Side-chain swaps in a minibinder against tRNA(adenine(34)) deaminase

The target was tRNA(adenine(34)) deaminase.

Target sequence: MDHETYMRRCLELAREAGDRGDSPVGSLIVVAGRVVAEASEELPTGGAVTGHAEILAVQRAVDTLGGPDLSGGTLYTTAEPCFMCSYVIRQARIASVVYGRSTPLIGGITSSHPILIAADLDPWRPAPEVIGGVLEEECLALRKRSSGGR

Starting binder sequence: MRPYIQSFQYVRLGEELHIIFLTVAGENRYIFDFIESEEGVELEIVPLGEEDEEEIEELLEIVEERYERERRRR

Structure prediction before any mutation:
């Protein structure tokens, strides 16, 4: 499986969120070549305190694997993780992050404080390797459709 | 502008429950993470910009009050 194949699955999950009226974001986590968690965004319609696709995927992967350390894992997501999601990704010790389109102003890589890749956050929570721009145009197109012409 | 909580999340990571606040004071943002485990509660504070002790002190009062309120509801 390559990055584009996993990202296309994330796009399907993102489309499901958009069809519900949620932000069109989809995420999944791969460990040892196996998808251990998938999630679509549940905000704003889910009403849950934790509704970001990335955070839901992390929680589900922890549940599936029986432990909080995802150090062998790659997180795939259609959108650059925001500050909160980036912090959680680091707390779970995810080794790699692959994302589609950027998240302006509040993104954990492209904003004024790139918390996802910051070297000084904590020596026990090394920064993941990050690849962006995977199927970026398709990720962008889905976001624009979901905004309803706004 | 008075410091405030922009958002918060509950995140369970194994046996730890993280109650994480994203906060704003002036032009700076801070993460306050209350980590609940069998051993008690630990607080981690992560500045997302320049660290200002007065801003942290003000935000801490706000987040501790909200944390205690949310804890009682659980």
């Amino acid at each position: 499986m390559d990055h584009e194949t996993y990202m296309r699955r994330c796009l399907e999950l993102a489309r499901e969120a958009g069809d519900r009226g949620d932000s069109p974001v989809g995420s999944l986590i791969v460990v040892a070549g196996r998808v251990v968690a998938e999630a679509s965004e549940e905000l704003p319609t889910g009403g849950a305190v934790t509704g970001h696709a990335e955070i839901l995927a992390v929680q589900r992967a922890v549940d599936t694997l029986g432990g909080p350390d995802l150090s062998g894992g790659t997180l795939y997501t259609t959108a650059e993780p925001c500050f909160m999601c980036s912090y959680v990704i680091r707390q779970a010790r995810i080794a790699s992050v692959v994302y589609g389109r950027s998240t302006p102003l509040i993104g954990g890589i492209t904003s004024s404080h790139p918390i996802l890749i910051a070297a000084d956050l904590d020596p026990w929570r090394p920064a993941p390797e990050v690849i962006g721009g995977v199927l970026e145009e398709e990720c962008l197109a889905l976001r624009k459709r979901s905004s309803g012409g706004r | 502008m008075r410091p405030y909580i922009q958002s918060f999340q509950y995140v369970r990571l194994g046996e730890e429950l993280h109650i994480i606040f994203l906060t704003v004071a002036g032009e700076n943002r801070y993460i306050f993470d209350f980590i609940e485990s069998e051993e008690g509660v630990e607080l981690e504070i992560v500045p997302l910009g320049e660290e200002d002790e007065e801003e942290i002190e003000e935000l801490l009062e706000i987040v501790e009050e909200r944390y205690e309120r949310e804890r009682r509801r659980r």

All structures and outcomes described here were predicted by computation, and none was tested in the laboratory.

The first round swapped the binder's Val11 to Leu (strand 1), Ile31 to Leu (strand 3) and Leu43 to Asp (strand 4), and the result was a much weaker predicted binder. Leu11 kept the target's Gln59 and Val88 but traded Ile55 for Thr50. Position 31 still lay against the target's Tyr87, and position 43 had no steady contact in either form. The starting design remained the running best.

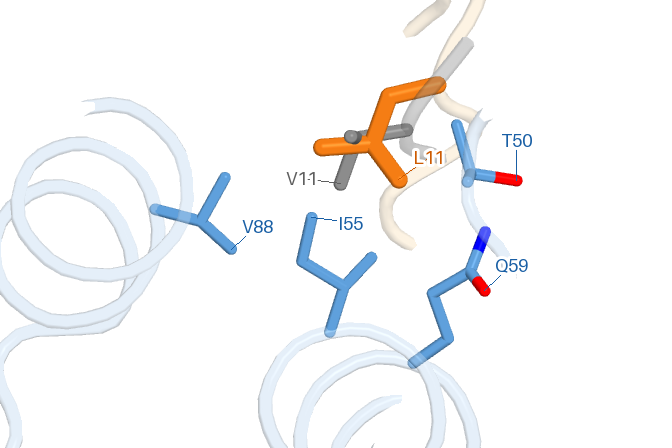
Val11 to Leu beside the target's Thr50, Ile55, Gln59 and Val88, with the old side chain gray, the new one orange and target residues blue. Each close-up shows one of several predicted models, with close polar atoms joined by dashes; the text goes by what most predictions agree on, which may be fewer bonds.

Scoring of Arg29 to Met, on the binder's strand 3, placed it above the running best in predicted binding. Both side chains rested on the target's Phe83, so the contacts alone did not explain the gain. An uncharged, flexible side chain may suit that aromatic surface better than a charged one. Met29 was carried forward.

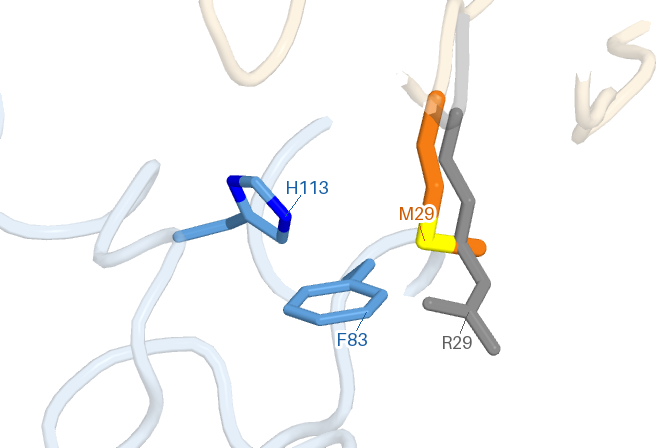
Arg29 to Met with the target's Phe83 and His113.

For Ile20 to Thr, on the binder's strand 2, the computed advantage went to the running best by a wide margin. Ile20 had packed against the target's Met84 and Tyr87, whereas the variant could not be placed on the target with confidence. Threonine is smaller and more polar, and probably covered this hydrophobic patch poorly.

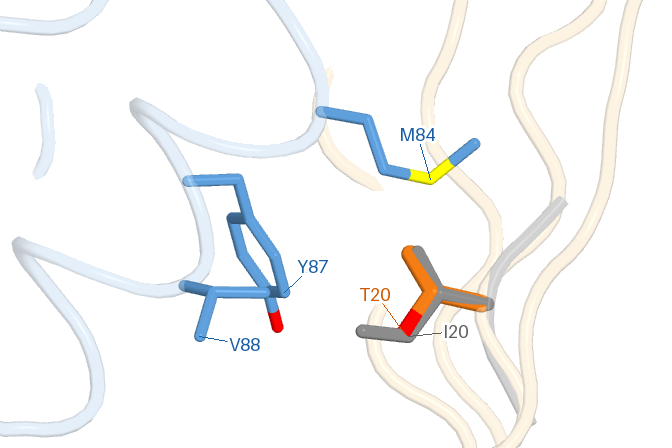
Ile20 to Thr, laid onto the earlier design's pose, with the target's Met84, Tyr87 and Val88.

The binder carrying Tyr10 to His, on strand 1, roughly matched the running best in predicted binding. Tyr10 had only grazed the target's Val49 and Gln59. His10 packed against Val49 and made a backbone hydrogen bond to the target's Thr50, but the binder's Val46 lost the target's Leu121. These changes may have offset each other, and the swap was not kept.

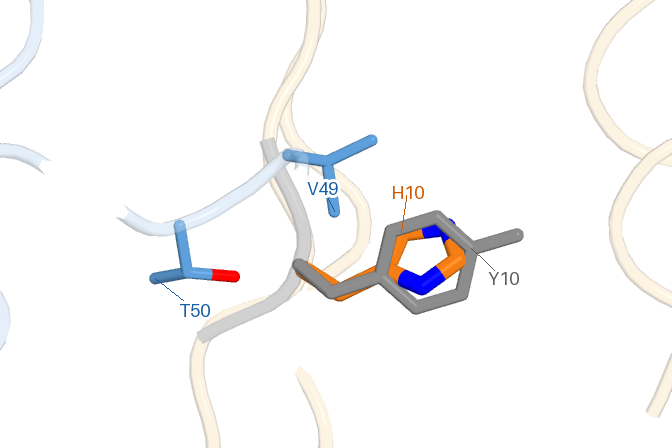
Tyr10 to His with the target's Val49 and Thr50.

Relative to the running best, Ser7 to Phe on the binder's strand 1 weakened the modelled association. The ring packed against the target's Met84, which serine had scarcely reached. The added contact did not account for the decline, although a bulky group may be awkward to accommodate here.

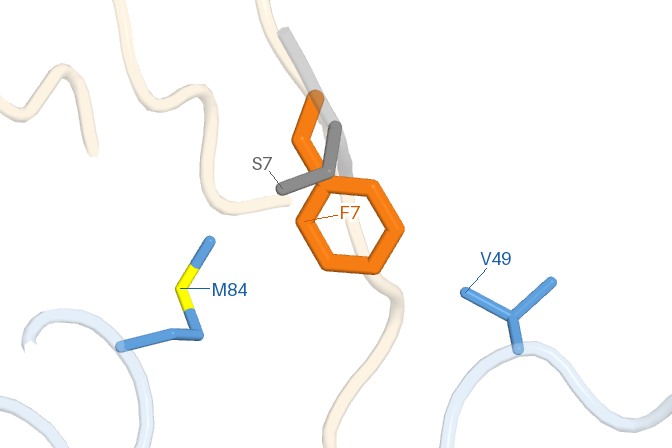
Ser7 to Phe with the target's Val49 and Met84.

Swapping Leu22 to Ile, on strand 2, gave a stronger predicted binder. Leu22 had touched the target's Met84, and Ile22 reached Phe83 as well. The binder's Gln6 also gained Phe83, and Met29 gained the target's Ile115. In exchange, the binder's Glu44 lost its hydrogen bond to the target's Tyr87, and Leu48 lost Phe83 and its backbone bond to His113. Isoleucine branches near the backbone, which suits strands, and may have seated the sheet better on this patch. Ile22 joined Met29 in the running best.

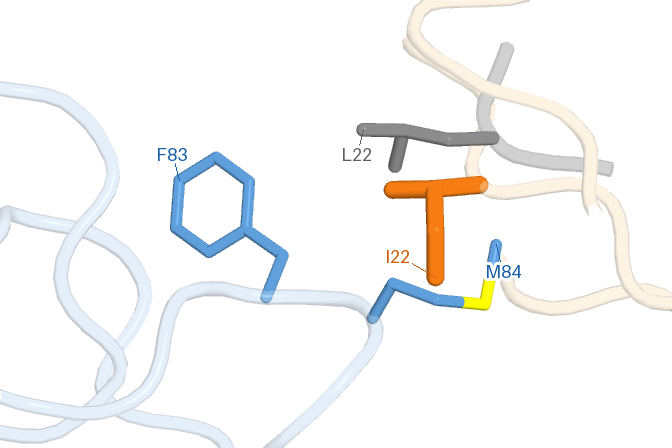
Leu22 to Ile with the target's Phe83 and Met84.

The next round combined the binder's Gln9 to Tyr (strand 1), Gly14 to Tyr (a loop) and Glu44 to Ile (strand 4), and its predicted binding fell far below the running best. Tyr9 kept the target's Val49 and Met84 but lacked glutamine's hydrogen bond to Thr50. Tyr14 spread over the target's Val62 and Gly66 to Pro68, and Ile44 gave up a salt bridge with the target's Arg125 to pack against Trp124. The binder's Val11 also lost the target's Ile55. The new packing apparently did not compensate, though no single swap could be blamed.

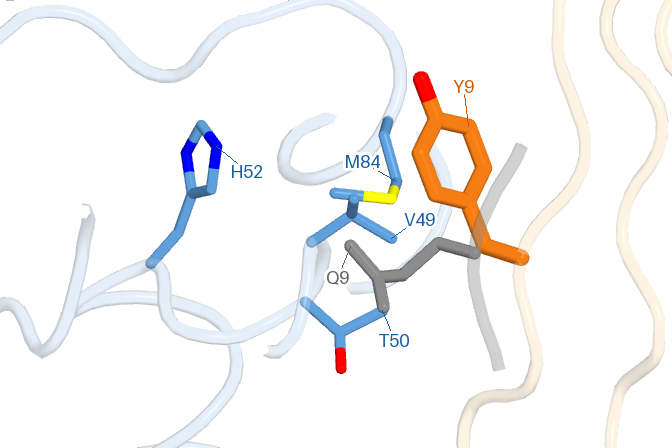
Gln9 to Tyr with the target's Val49, Thr50, His52 and Met84.

With Gln6 to Met, Gln9 to Leu and Leu13 to Ile, all on the binder's strand 1, the predicted advantage lay heavily with the running best. Met6 let go of the target's Phe83, and Leu9 packed against Thr50 without hydrogen bonding to it. Ile13 settled on the target's Val62 and Pro68, while the binder's Val11 lost Val88. As in the previous round, the loss of Gln9's polar contact was one possible cause among several.

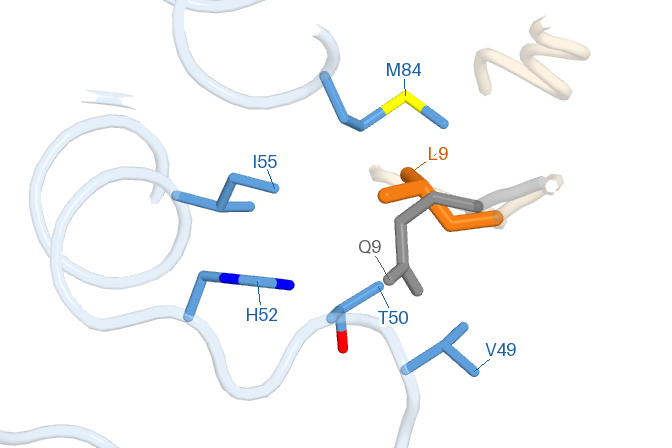
Gln9 to Leu with the target's Val49, Thr50, His52, Ile55 and Met84.

The binder carrying Phe8 to Ile (strand 1), Ile20 to Leu (strand 2) and Glu44 to Asp (strand 4) was predicted to underperform the running best greatly. Position 8 lost its faint touch on the target's Met84, and Leu20 held Tyr87 but no longer Met84. Asp44 kept the salt bridge to the target's Arg125 without crowding the like-charged Asp122. Poorer coverage of Met84 may have contributed, but the swaps were not tested separately.

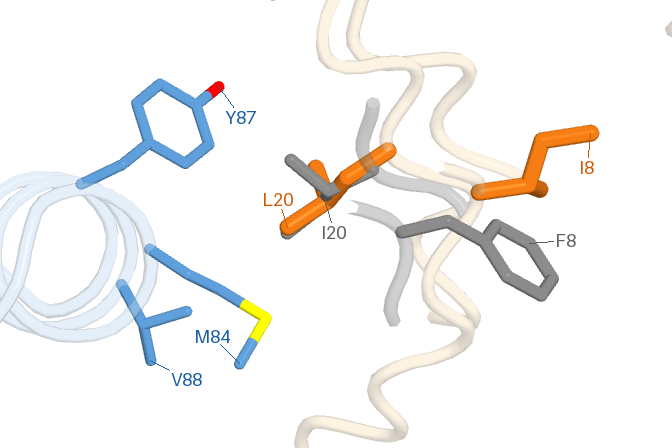
Ile20 to Leu and Phe8 to Ile with the target's Met84, Tyr87 and Val88.

Relative to the running best, the binder's Phe8 to Met and Tyr10 to Trp (strand 1), together with Met29 to Asn (strand 3), sharply weakened the predicted association. Met8 made no steady contact, and Trp10 lacked the packing on the target's Val49 and the backbone bond to Thr50 that Tyr10 made in the running best. Met29 had covered the target's Phe83, His113 and Ile115, whereas the short, polar Asn29 only brushed Phe83 and His113. That lost hydrophobic cover was a plausible, unproven cause.

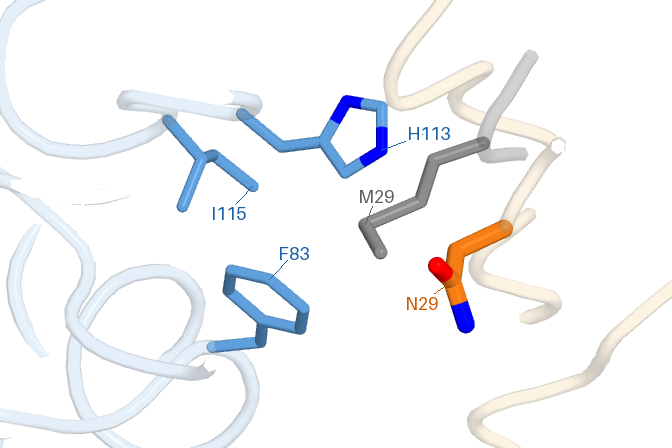
Met29 to Asn with the target's Phe83, His113 and Ile115.

Swapping Tyr10 to Phe (strand 1), Asp33 to Gly (strand 3) and Glu44 to Gln (strand 4) left a weaker predicted binder. Phe10 barely reached the target's Thr50, and Gly33 had no side chain to hydrogen bond with the target's Tyr87. Neutral Gln44 removed the likely repulsion from the target's Asp122, but also the salt bridge to Arg125. The lost polar contacts may together have outweighed that relief.

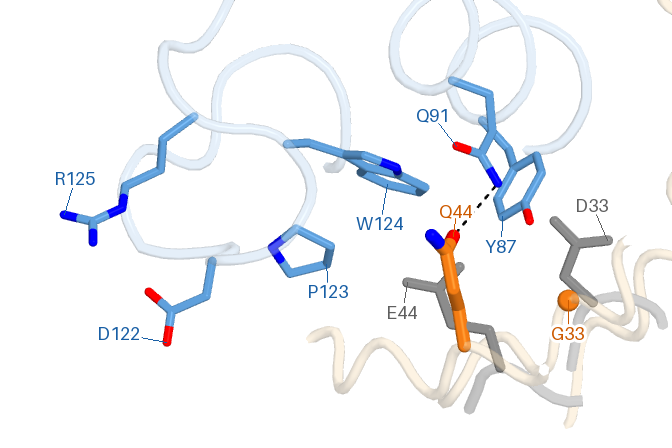
Glu44 to Gln and Asp33 to Gly with the target's Tyr87, Gln91, Asp122, Pro123, Trp124 and Arg125.

Scoring of Ile20 to Phe, on the binder's strand 2, put its predicted binding far below the running best. The ring kept the target's Met84 and Tyr87 and added Val88, while the binder's Gln6 lost Phe83. Since smaller threonine had also fared badly, this site seemed to require a particular size and shape as well as hydrophobicity.

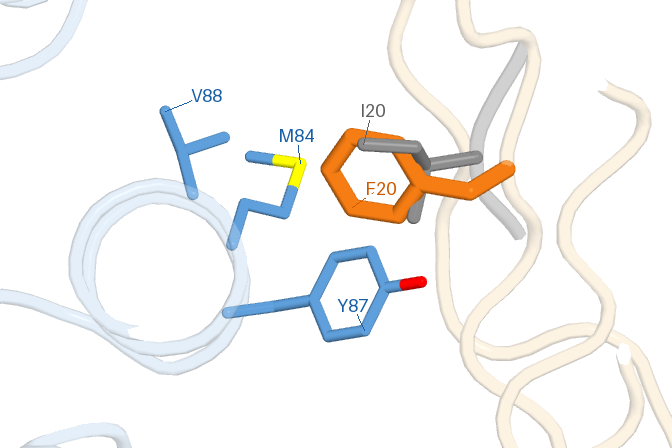
Ile20 to Phe with the target's Met84, Tyr87 and Val88.

For the binder's Ile20 to Thr (strand 2), combined with Val46 to Leu and Leu48 to Phe (strand 4), the running best held a large computed advantage. Thr20 did touch the target's Met84 and Tyr87 this time. Leu46 moved from the target's Leu121 to Tyr87, and Phe48 added Ala118 to its contacts with Ile115 and Leu121. Thr20 was the likeliest liability, given its earlier result alone.

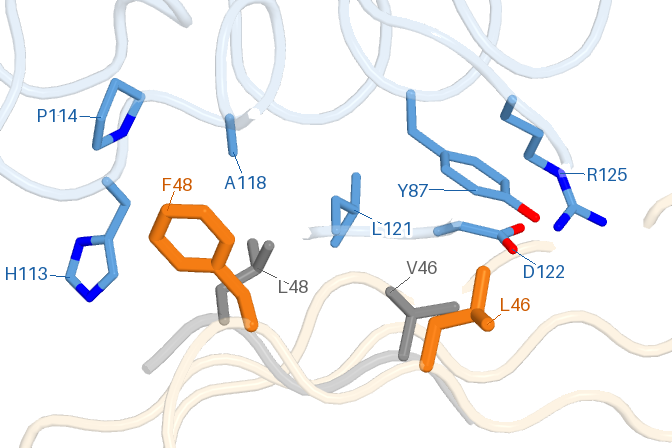
Leu48 to Phe and Val46 to Leu with the target's Tyr87, His113, Pro114, Ala118, Leu121, Asp122 and Arg125.

The binder carrying Tyr10 to Trp (strand 1), Glu44 to Lys and Val46 to Leu (both strand 4) outperformed the running best in predicted binding. Reversing the charge at position 44 gave a salt bridge to the target's Asp122 and a hydrogen bond to Gln91, although Lys44 now lay near the like-charged Arg125. Leu46 kept the target's Leu121 and added Tyr87 and Asp122. The binder's Ile31 gained Leu121, and Leu48 gained His113 and Pro114. Trp10 hardly touched the target, so strand 4 was the more plausible source of the gain, but no swap was isolated. All three were carried forward.

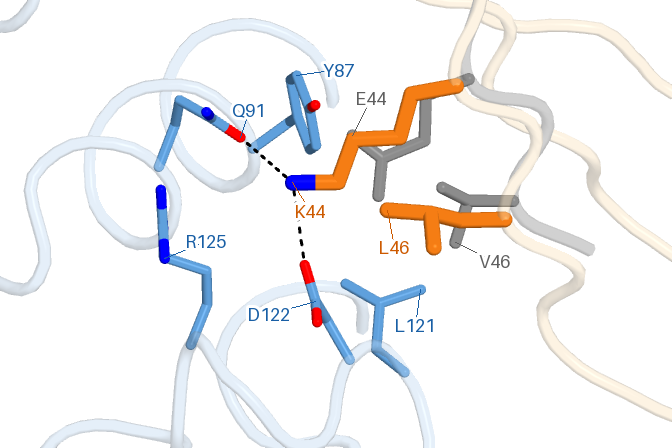
Glu44 to Lys and Val46 to Leu with the target's Tyr87, Gln91, Leu121, Asp122 and Arg125.

Relative to the running best, Ser7 to Tyr on the binder's strand 1 weakened the computed association. Tyr7 packed against the target's Met84, and the binder's Glu27 gained a backbone hydrogen bond to His113, but Gln6 lost the target's Phe83. Together with the phenylalanine result, this suggested that an aromatic ring fitted poorly here.

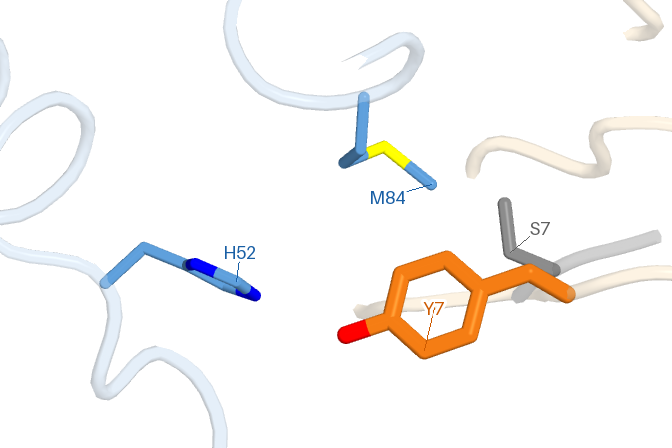
Ser7 to Tyr with the target's His52 and Met84.

Swapping Val11 to Leu on strand 1, now by itself, produced a weaker predicted binder. As in the first round, leucine touched the target's Gln59 and Val88 but lost Ile55. The binder's Leu46 also lost the target's Leu121. Compact valine probably fitted better between Ile55 and Val88.

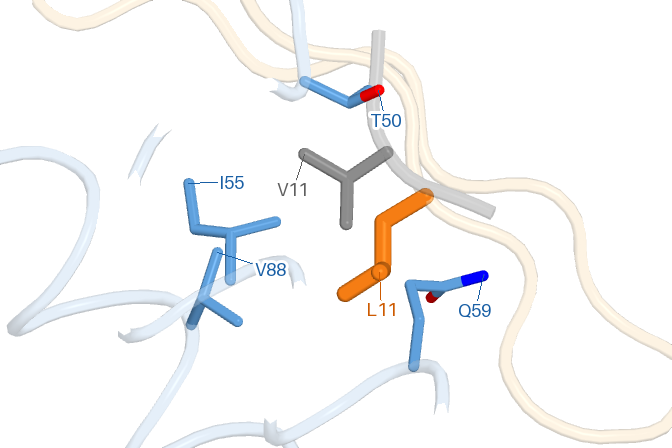
Val11 to Leu with the target's Thr50, Ile55, Gln59 and Val88.

Scoring of His18 to Arg, on the binder's strand 2, left it about level with the running best in predicted binding. Arg18 packed against and hydrogen bonded to the target's Gln91, which histidine had only skimmed. It also brought positive charge near the target's Arg125, and the binder's Leu46 lost Leu121. These effects may have cancelled, and His18 was retained.

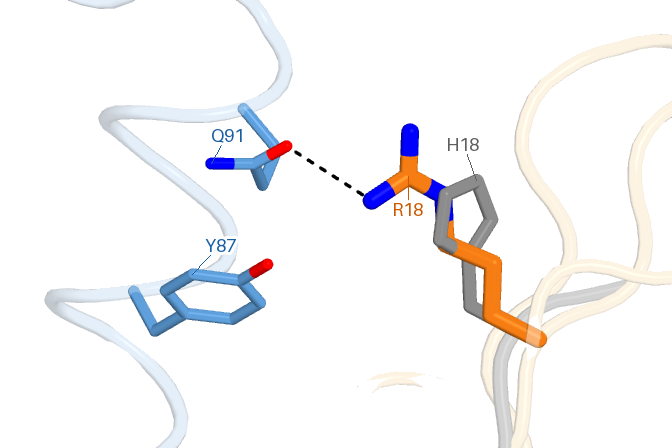
His18 to Arg with the target's Tyr87 and Gln91.

The best design overall therefore carried Tyr10 to Trp, Leu22 to Ile, Arg29 to Met, Glu44 to Lys and Val46 to Leu. It was predicted to bind far better than the starting design, with a confidently modelled interface.

Final binder sequence: MRPYIQSFQWVRLGEELHIIFITVAGENMYIFDFIESEEGVELKILPLGEEDEEEIEELLEIVEERYERERRRR

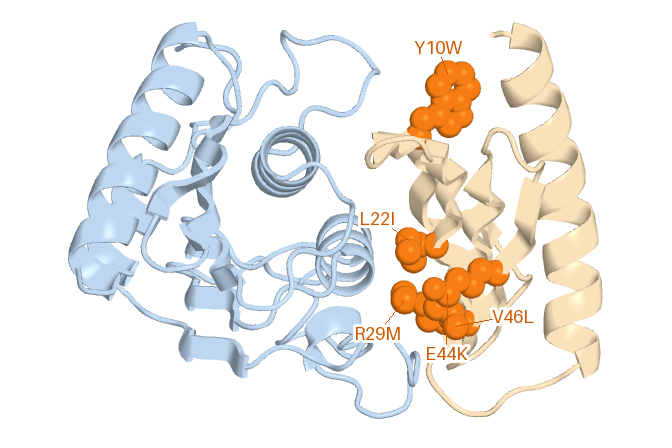
The whole final complex, with the target pale blue, the binder pale orange and the side chains that differ from the start as orange spheres.

The predictions favored a sheet of closely fitting aliphatic side chains over the target's Phe83, Met84, Tyr87 and Val88. On the binder, this meant isoleucine at 20 and 22, valine at 11 and methionine at 29, with Ile31, Leu46 and Leu48 extending the cover across the target's His113 to Leu121 region. Around that core, the best model placed the binder's Gln9 against the target's Thr50, Arg12 with Gln59 and Asp63, Asp33 with Tyr87, and Lys44 with Gln91 and Asp122, although none of these polar residues was tested alone. The binder's positions 10 and 18 appeared more tolerant. The predictions disfavored threonine or phenylalanine at 20, leucine at 11 and aromatic rings at 7, where added contact with the target came with weaker modelled binding.